Engineer: The binder, an antibody Fv, covers a mostly helical face of the target, the C-terminal domain of the bacterial replication initiator DnaA, plus a neighbouring loop. What does that surface offer? The sequences are these.
Target (DnaA C-terminal domain): MNDKEKELWRVIDNVIKCCAIELQNGELSITREDVLGKSRAENLVMARCMVVEQMIHAGFSITTIATVLNRTVSAVRHLSKMSYTYISTSRVYRLATAQATLLNKDVEPICI
Starting binder (HC, then LC): VH: QVQLQESGPGLVAPSQSLSITCTVSGFSLDDYPVNWVRQPPGKGLEWLGMINSLGNTAYNSALKSRLSISKDNSKSQVFLKMNSLHTDDTARYYCARIRYYKMDYWGQGTTLTVSS VL: DIVLTQSPASLSASVGETVTITCRASGNLLIFLAWYQQKQGKSPQLLVYYASNLADGVPSRFSGSGSGTQYSLKINSLQPDDFGSYYCQHNFNPLYTFGGGTKLEIK

Structure prediction before any mutation:
Amino acid sequence: MNDKEKELWRVIDNVIKCCAIELQNGELSITREDVLGKSRAENLVMARCMVVEQMIHAGFSITTIATVLNRTVSAVRHLSKMSYTYISTSRVYRLATAQATLLNKDVEPICI
Amino acid sequence: QVQLQESGPGLVAPSQSLSITCTVSGFSLDDYPVNWVRQPPGKGLEWLGMINSLGNTAYNSALKSRLSISKDNSKSQVFLKMNSLHTDDTARYYCARIRYYKMDYWGQGTTLTVSS
Amino acid sequence: DIVLTQSPASLSASVGETVTITCRASGNLLIFLAWYQQKQGKSPQLLVYYASNLADGVPSRFSGSGSGTQYSLKINSLQPDDFGSYYCQHNFNPLYTFGGGTKLEIK
Repeated sequence: MNDKEKELWRVIDNVIKCCAIELQNGELSITREDVLGKSRAENLVMARCMVVEQMIHAGFSITTIATVLNRTVSAVRHLSKMSYTYISTSRVYRLATAQATLLNKDVEPICI
Repeated sequence: QVQLQESGPGLVAPSQSLSITCTVSGFSLDDYPVNWVRQPPGKGLEWLGMINSLGNTAYNSALKSRLSISKDNSKSQVFLKMNSLHTDDTARYYCARIRYYKMDYWGQGTTLTVSS
Repeated sequence: DIVLTQSPASLSASVGETVTITCRASGNLLIFLAWYQQKQGKSPQLLVYYASNLADGVPSRFSGSGSGTQYSLKINSLQPDDFGSYYCQHNFNPLYTFGGGTKLEIK
């Protein structure tokens, strides 16, 4: 795994960590496999939405985001829209987003 | 180097529509969101709306019924459209790139005057 | 929606003085507070992000602080180039908002 791919997975892992803290009382029960999976459990849907949001703001292209999440471009666009809804309606989602952003603020944009 | 440049009609009559273009270079619209911000003469900054790299948009709630933001990634252009112009819409209009919830690069702005 | 209230609205100061501008929010910003400088006739430029991080190329005489609902921008040892307008800005993407601005004038 090259340095750019390591940076990409650090963004995802930081989101997972922050979601575990805010959605799971600090238990680290969300895995990379859960995020990439198909479960519609709300905490996993929130984690996927937050991964998309953080990757957009880090400068990843829609193609890269779709590839990493093993989803269609349409599904990724939908997750981005759902993030807007969660930001406005969920205090724990806002808190996790703030924490993830602070952990990711020094991540450089990655092109793959 | 990252650059944004706005262009628009300059002068428009009330009740007409506005279209302003933001042309970007040094980055791809596939990678970064872009905001629109305006500034009436002698007044402060007002956020208008944004389009993210995926094409999703959001707007200032007070103006939402009159605003539309779109882009053409192949031309490196973002478009601001505003309907039903009032003299209160007279302002300098800016586009700005978003990275991690901050507007790190701004265009020079273009002035719109709405006058009968 | 979050409302940002800046104070003072205008301020006169001399070169070499230290000034502080405040931004108060109607709700917790969770450190998502930025400061922009706008010199007359120019576009705004980012000074501070996440309440206290200086943008690249910003002199260390600028400093941001605060959390929750109260934030400040401090400018030590004012230089002639520091006069202009200052805006705080908050966002919970996708929605962004600006404070009303503070005009800093030479005395």

Analyst: It offers a greasy patch around target I56, I62 and V76, polar groups at E53, H57, S80 and Y84, a helix running through R94, A98 and T101, and a loop from K105 to P109. HC mostly covers the first patch and the loop, while LC lies along the helix. Every structure and outcome here is a model's prediction, so experiments could disagree. Numbering runs sequentially along each chain.

Engineer: Start with LC P94R, in CDR-L3. What is the expected affinity change for this variant?

Analyst: A large decrease, by prediction. P94 packs against target Y84, and with R94 the model finds no placement it trusts. A long, charged chain is probably a poor substitute for a compact, nonpolar ring here. The starting design stays the best so far.

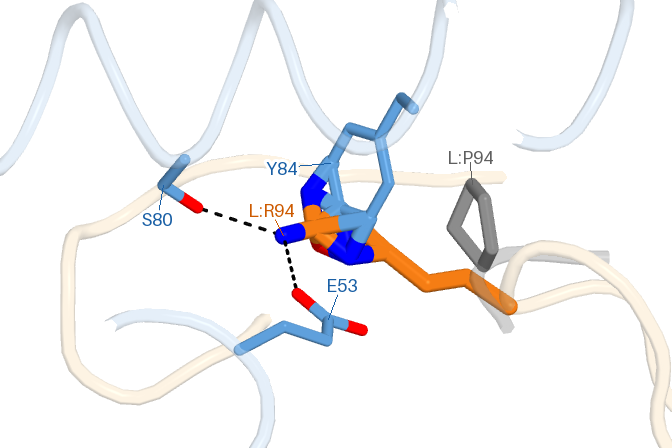
LC P94R near target E53, S80 and Y84, with the old side chain gray, the new one orange and the target blue. Only one of the repeated predictions is pictured each time, with dashes for its possible hydrogen bonds; the description keeps to bonds found in a majority of the models.

Engineer: Next is LC Y50N, in CDR-L2. Would you expect it to destabilise the binder–target complex?

Analyst: Yes, the complex is predicted to be strongly destabilised. Y50 lies against target T101, L102 and K105; N50 leaves the model without a reliable pose. Asparagine is smaller and lacks the aromatic ring, which likely costs packing. The mutation is dropped.

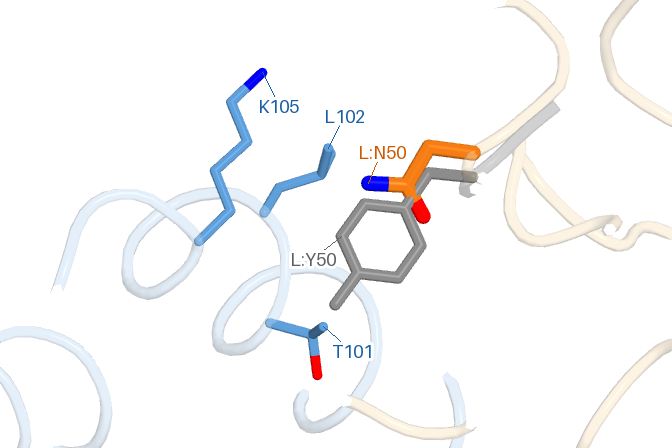
LC Y50N beside target T101, L102 and K105.

Engineer: Now HC N52S, in CDR-H2. Is it true that this would leave binding to the target unaffected?

Analyst: No, binding is predicted to drop sharply. N52 hydrogen-bonds to target S80 and Y84, and the S52 variant has no dependable pose. Serine is polar too, but shorter, so it may not serve both partners. N52 stays.

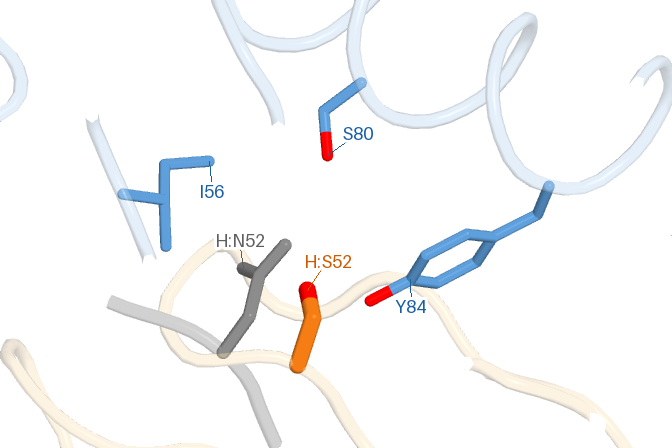
HC N52S near target I56, S80 and Y84.

Engineer: At the same position, is HC N52F a gain or a loss for binding?

Analyst: Seemingly a heavy loss, according to the model. Again the binding pose becomes uncertain. Phenylalanine's side chain cannot hydrogen-bond as N52's does with target S80 and Y84, and it is bulkier. The best design so far is still the starting one.

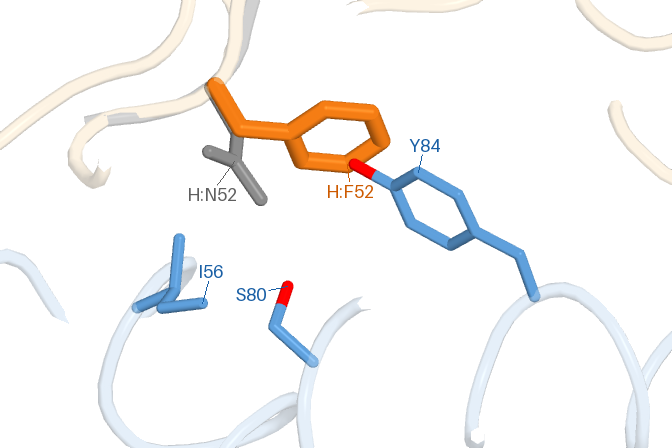
HC N52F laid onto the earlier design's pose, with target I56, S80 and Y84.

Engineer: Moving to CDR-H3, would HC Y100R hurt how this binder sticks to the target?

Analyst: No, it should help a great deal, the predictions say. Y100 packs on target H57, A58 and N104. R100 keeps the backbone-to-backbone hydrogen bond with H57 and the A58 contact, packs on K105, and its side chain hydrogen-bonds to the backbone of N104, K105 and V107. A long, polar side chain seems well suited to that exposed loop backbone, even though LC Y50 loses its packing on L102 and K105. Y100R is carried forward.

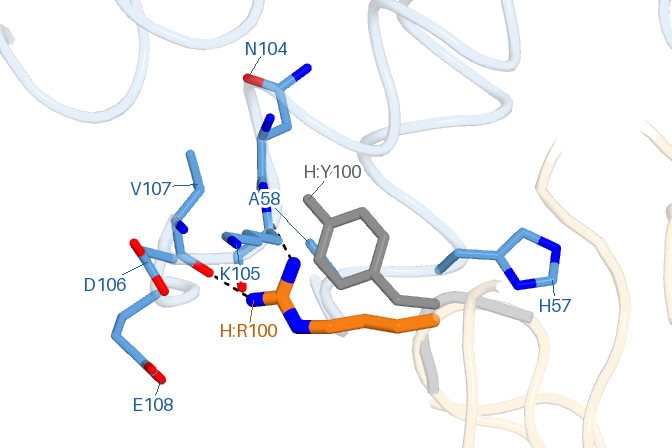
HC Y100R near target H57, A58, N104, K105, D106, V107 and E108.

Engineer: With R100 in place, take HC P33A, in CDR-H1. What is the expected affinity change?

Analyst: A large decrease, as modelled. P33 packs on target I56, whereas A33 makes no lasting contact; HC Y32 also loses G59. Alanine probably offers too little nonpolar surface. Some LC contacts shift both ways, but P33 stays.

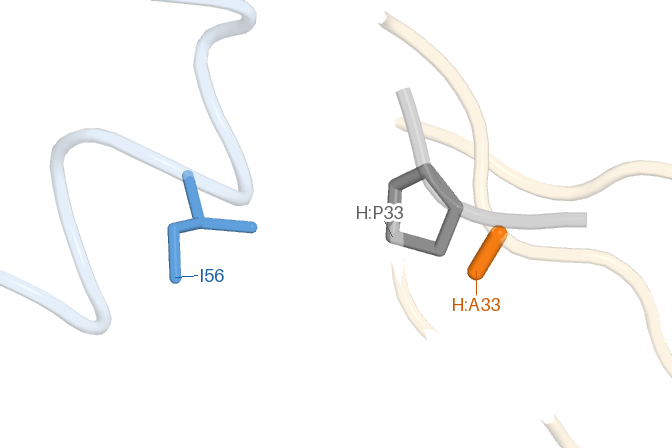
HC P33A beside target I56.

Engineer: In CDR-L1, would you expect LC L30Y to destabilise the complex?

Analyst: No, predicted stability stays about the same. L30 and Y30 both pack on target R94, L95 and A98, so either side chain seems to fill this spot. With no clear advantage, the mutation is not carried forward.

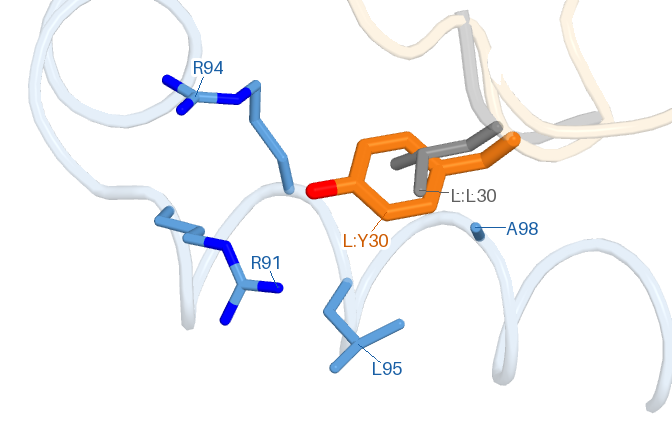
LC L30Y near target R91, R94, L95 and A98.

Engineer: Two residues along is LC F32T. Would that leave binding unaffected?

Analyst: No, binding is expected to drop. F32 packs on target A98 and T101, but T32 manages only a marginal touch on A98. The loss of a large aromatic surface is a likely reason. HC Y101 also loses contacts with E53 and H57. F32 is kept.

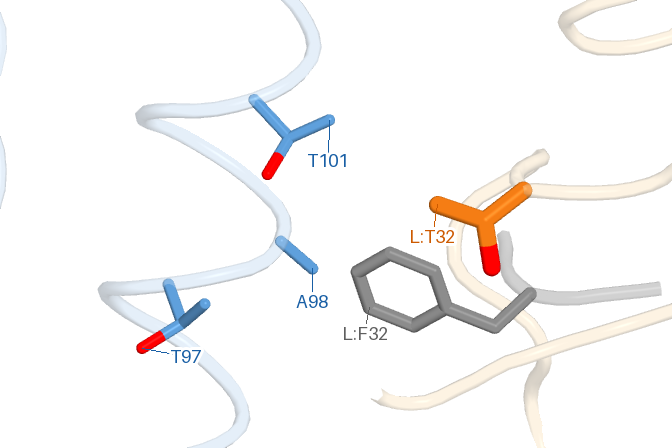
LC F32T beside target T97, A98 and T101.

Engineer: Back in CDR-L3, is LC P94N a gain or a loss?

Analyst: Seemingly a large loss, by prediction. N94 still packs on target Y84 and even adds hydrogen bonds to E53 and H57. Elsewhere, HC Y101 loses its packing on E53 and its backbone hydrogen bond to H57. These mixed changes don't clearly explain so big a fall. P94 remains.

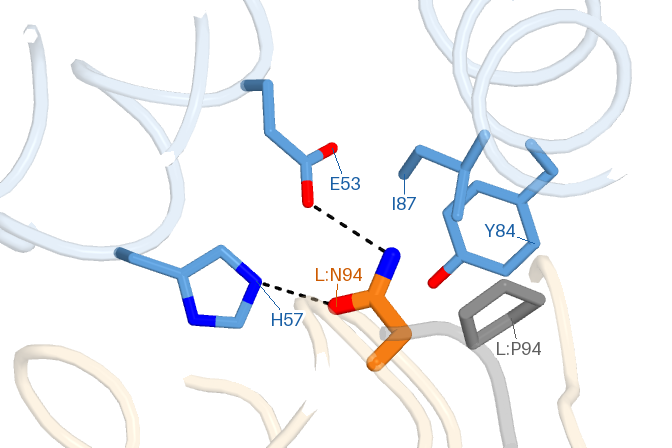
LC P94N near target E53, H57, Y84 and I87.

Engineer: Would LC I31T, in CDR-L1, hurt how this binder sticks?

Analyst: Yes, it's predicted to hurt. I31 packs on target A98, T101 and L102; T31 keeps just a faint contact with L102. Threonine is smaller and more polar, which probably suits this nonpolar contact less well. The best design so far keeps I31.

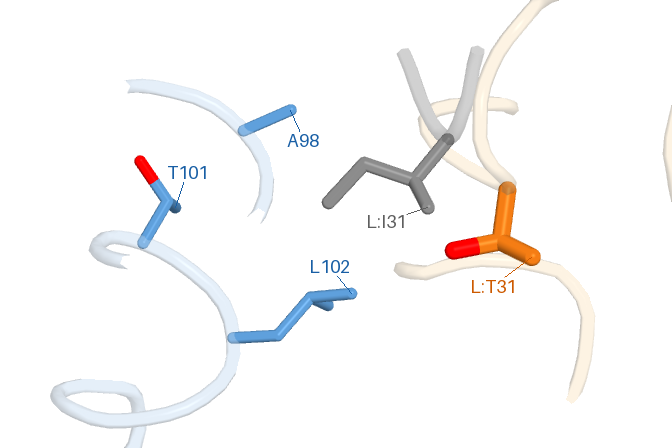
LC I31T beside target A98, T101 and L102.

Engineer: Returning to CDR-H2, what affinity change is expected for HC N52D?

Analyst: A decrease, in the model's estimate, though a smaller one than for N52S or N52F. D52 keeps the hydrogen bond to target Y84 but loses the one to S80. HC P33 also loses I56, and HC N56 its hydrogen bond to the backbone of R77. Aspartate's negative charge may fit less well than neutral asparagine. N52 stays.

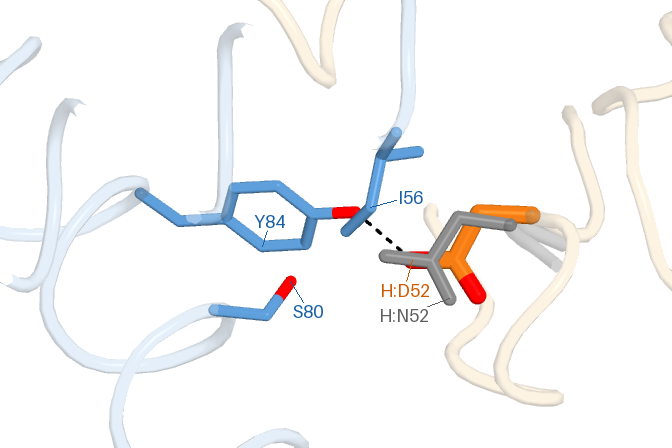
HC N52D near target I56, S80 and Y84.

Engineer: Would HC Y101F, in CDR-H3, destabilise the complex?

Analyst: No, the complex is predicted to be more stable. Y101 hydrogen-bonds to target E53 and packs on E53, H57 and T101. F101 gives up both E53 contacts but keeps the packing on H57 and T101, and the hydrogen bond from its own backbone to H57. Losing the polar hydroxyl may cost less than burying it did. Y101F joins Y100R in the best design so far.

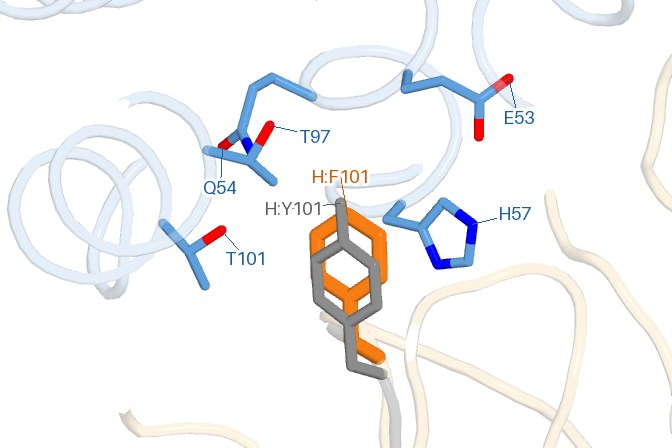
HC Y101F near target E53, Q54, H57, T97 and T101.

Engineer: On that design, would HC A58L, in CDR-H2, leave binding unaffected?

Analyst: No, binding is predicted to drop steeply. A58 has no steady target contact, while L58 packs on target Y84. Yet HC N56 loses its own packing on Y84, and LC I31 loses A98 and T101. The larger side chain may crowd its neighbours. A58 stays.

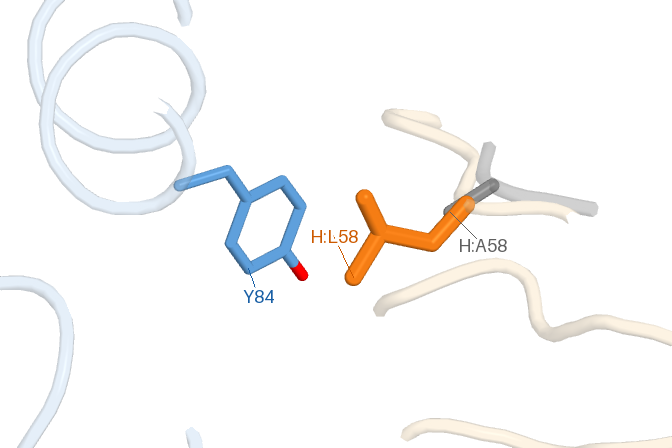
HC A58L beside target Y84.

Engineer: Also in CDR-H2, is HC L54F a gain or a loss?

Analyst: Seemingly a gain, on the computed ranking. L54 packs on target I56, I62, V76 and R77. F54 keeps all four, adds I65 and V73, and retains its backbone hydrogen bond to R77. A broad aromatic ring appears to fill this greasy patch better. L54F is carried forward with Y100R and Y101F.

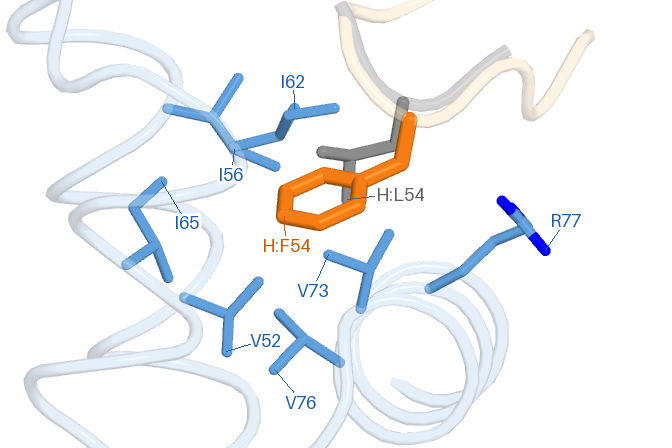
HC L54F among target V52, I56, I62, I65, V73, V76 and R77.

Engineer: And would HC N52L hurt binding in this design?

Analyst: Yes, it's predicted to hurt badly. N52 still hydrogen-bonds to target S80 and Y84; with L52 the model can't settle on a pose. Leucine's side chain cannot form hydrogen bonds, a likely reason. The mutation is rejected.

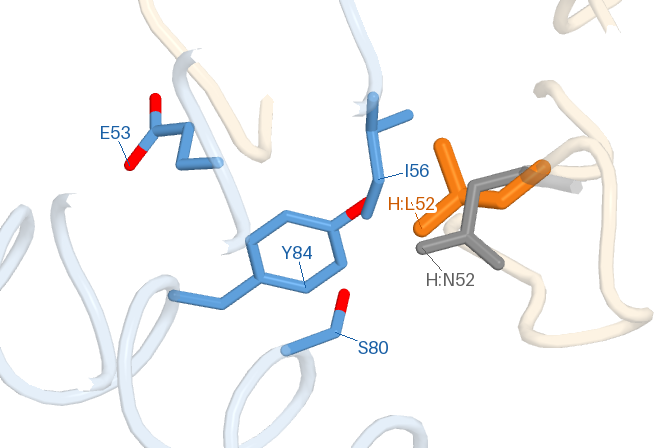
HC N52L near target E53, I56, S80 and Y84.

Engineer: Which design stands as the overall best, and what does this target want from a binder?

Analyst: The best carries HC L54F, Y100R and Y101F, and is predicted to be far better than the start.
Final binder (HC, then LC): VH: QVQLQESGPGLVAPSQSLSITCTVSGFSLDDYPVNWVRQPPGKGLEWLGMINSFGNTAYNSALKSRLSISKDNSKSQVFLKMNSLHTDDTARYYCARIRRFKMDYWGQGTTLTVSS VL: DIVLTQSPASLSASVGETVTITCRASGNLLIFLAWYQQKQGKSPQLLVYYASNLADGVPSRFSGSGSGTQYSLKINSLQPDDFGSYYCQHNFNPLYTFGGGTKLEIK

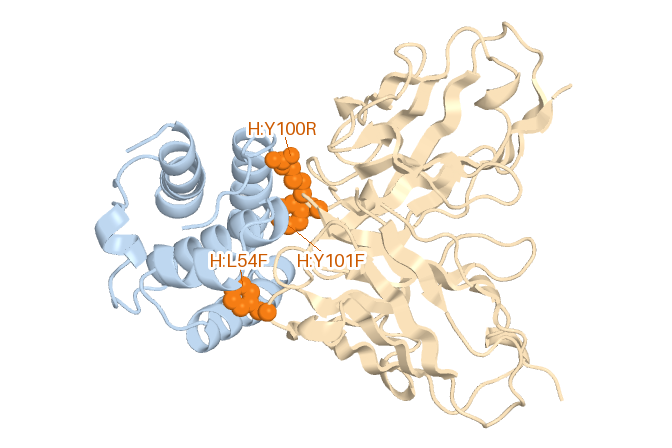
The whole final complex, target pale blue and binder pale orange, with the changed side chains as orange spheres.

Analyst: The predictions favor a large aromatic at HC 54, over the patch formed by target I56, I62, I65, V73 and V76. They favor arginine at HC 100, where the final model also shows a salt bridge to target E108, and phenylalanine at HC 101, against H57 and T101. HC 52 wants asparagine: serine, aspartate, phenylalanine and leucine all fall short, aspartate by less. Proline looks best of those tried at HC 33 and LC 94, though the reason at LC 94 is only partly clear. Along the target helix, keep LC I31 and F32 nonpolar and LC Y50 aromatic; LC 30 accepts leucine or tyrosine. Avoid shrinking these packing residues, and avoid bulk at HC 58, where leucine fares badly despite gaining a contact.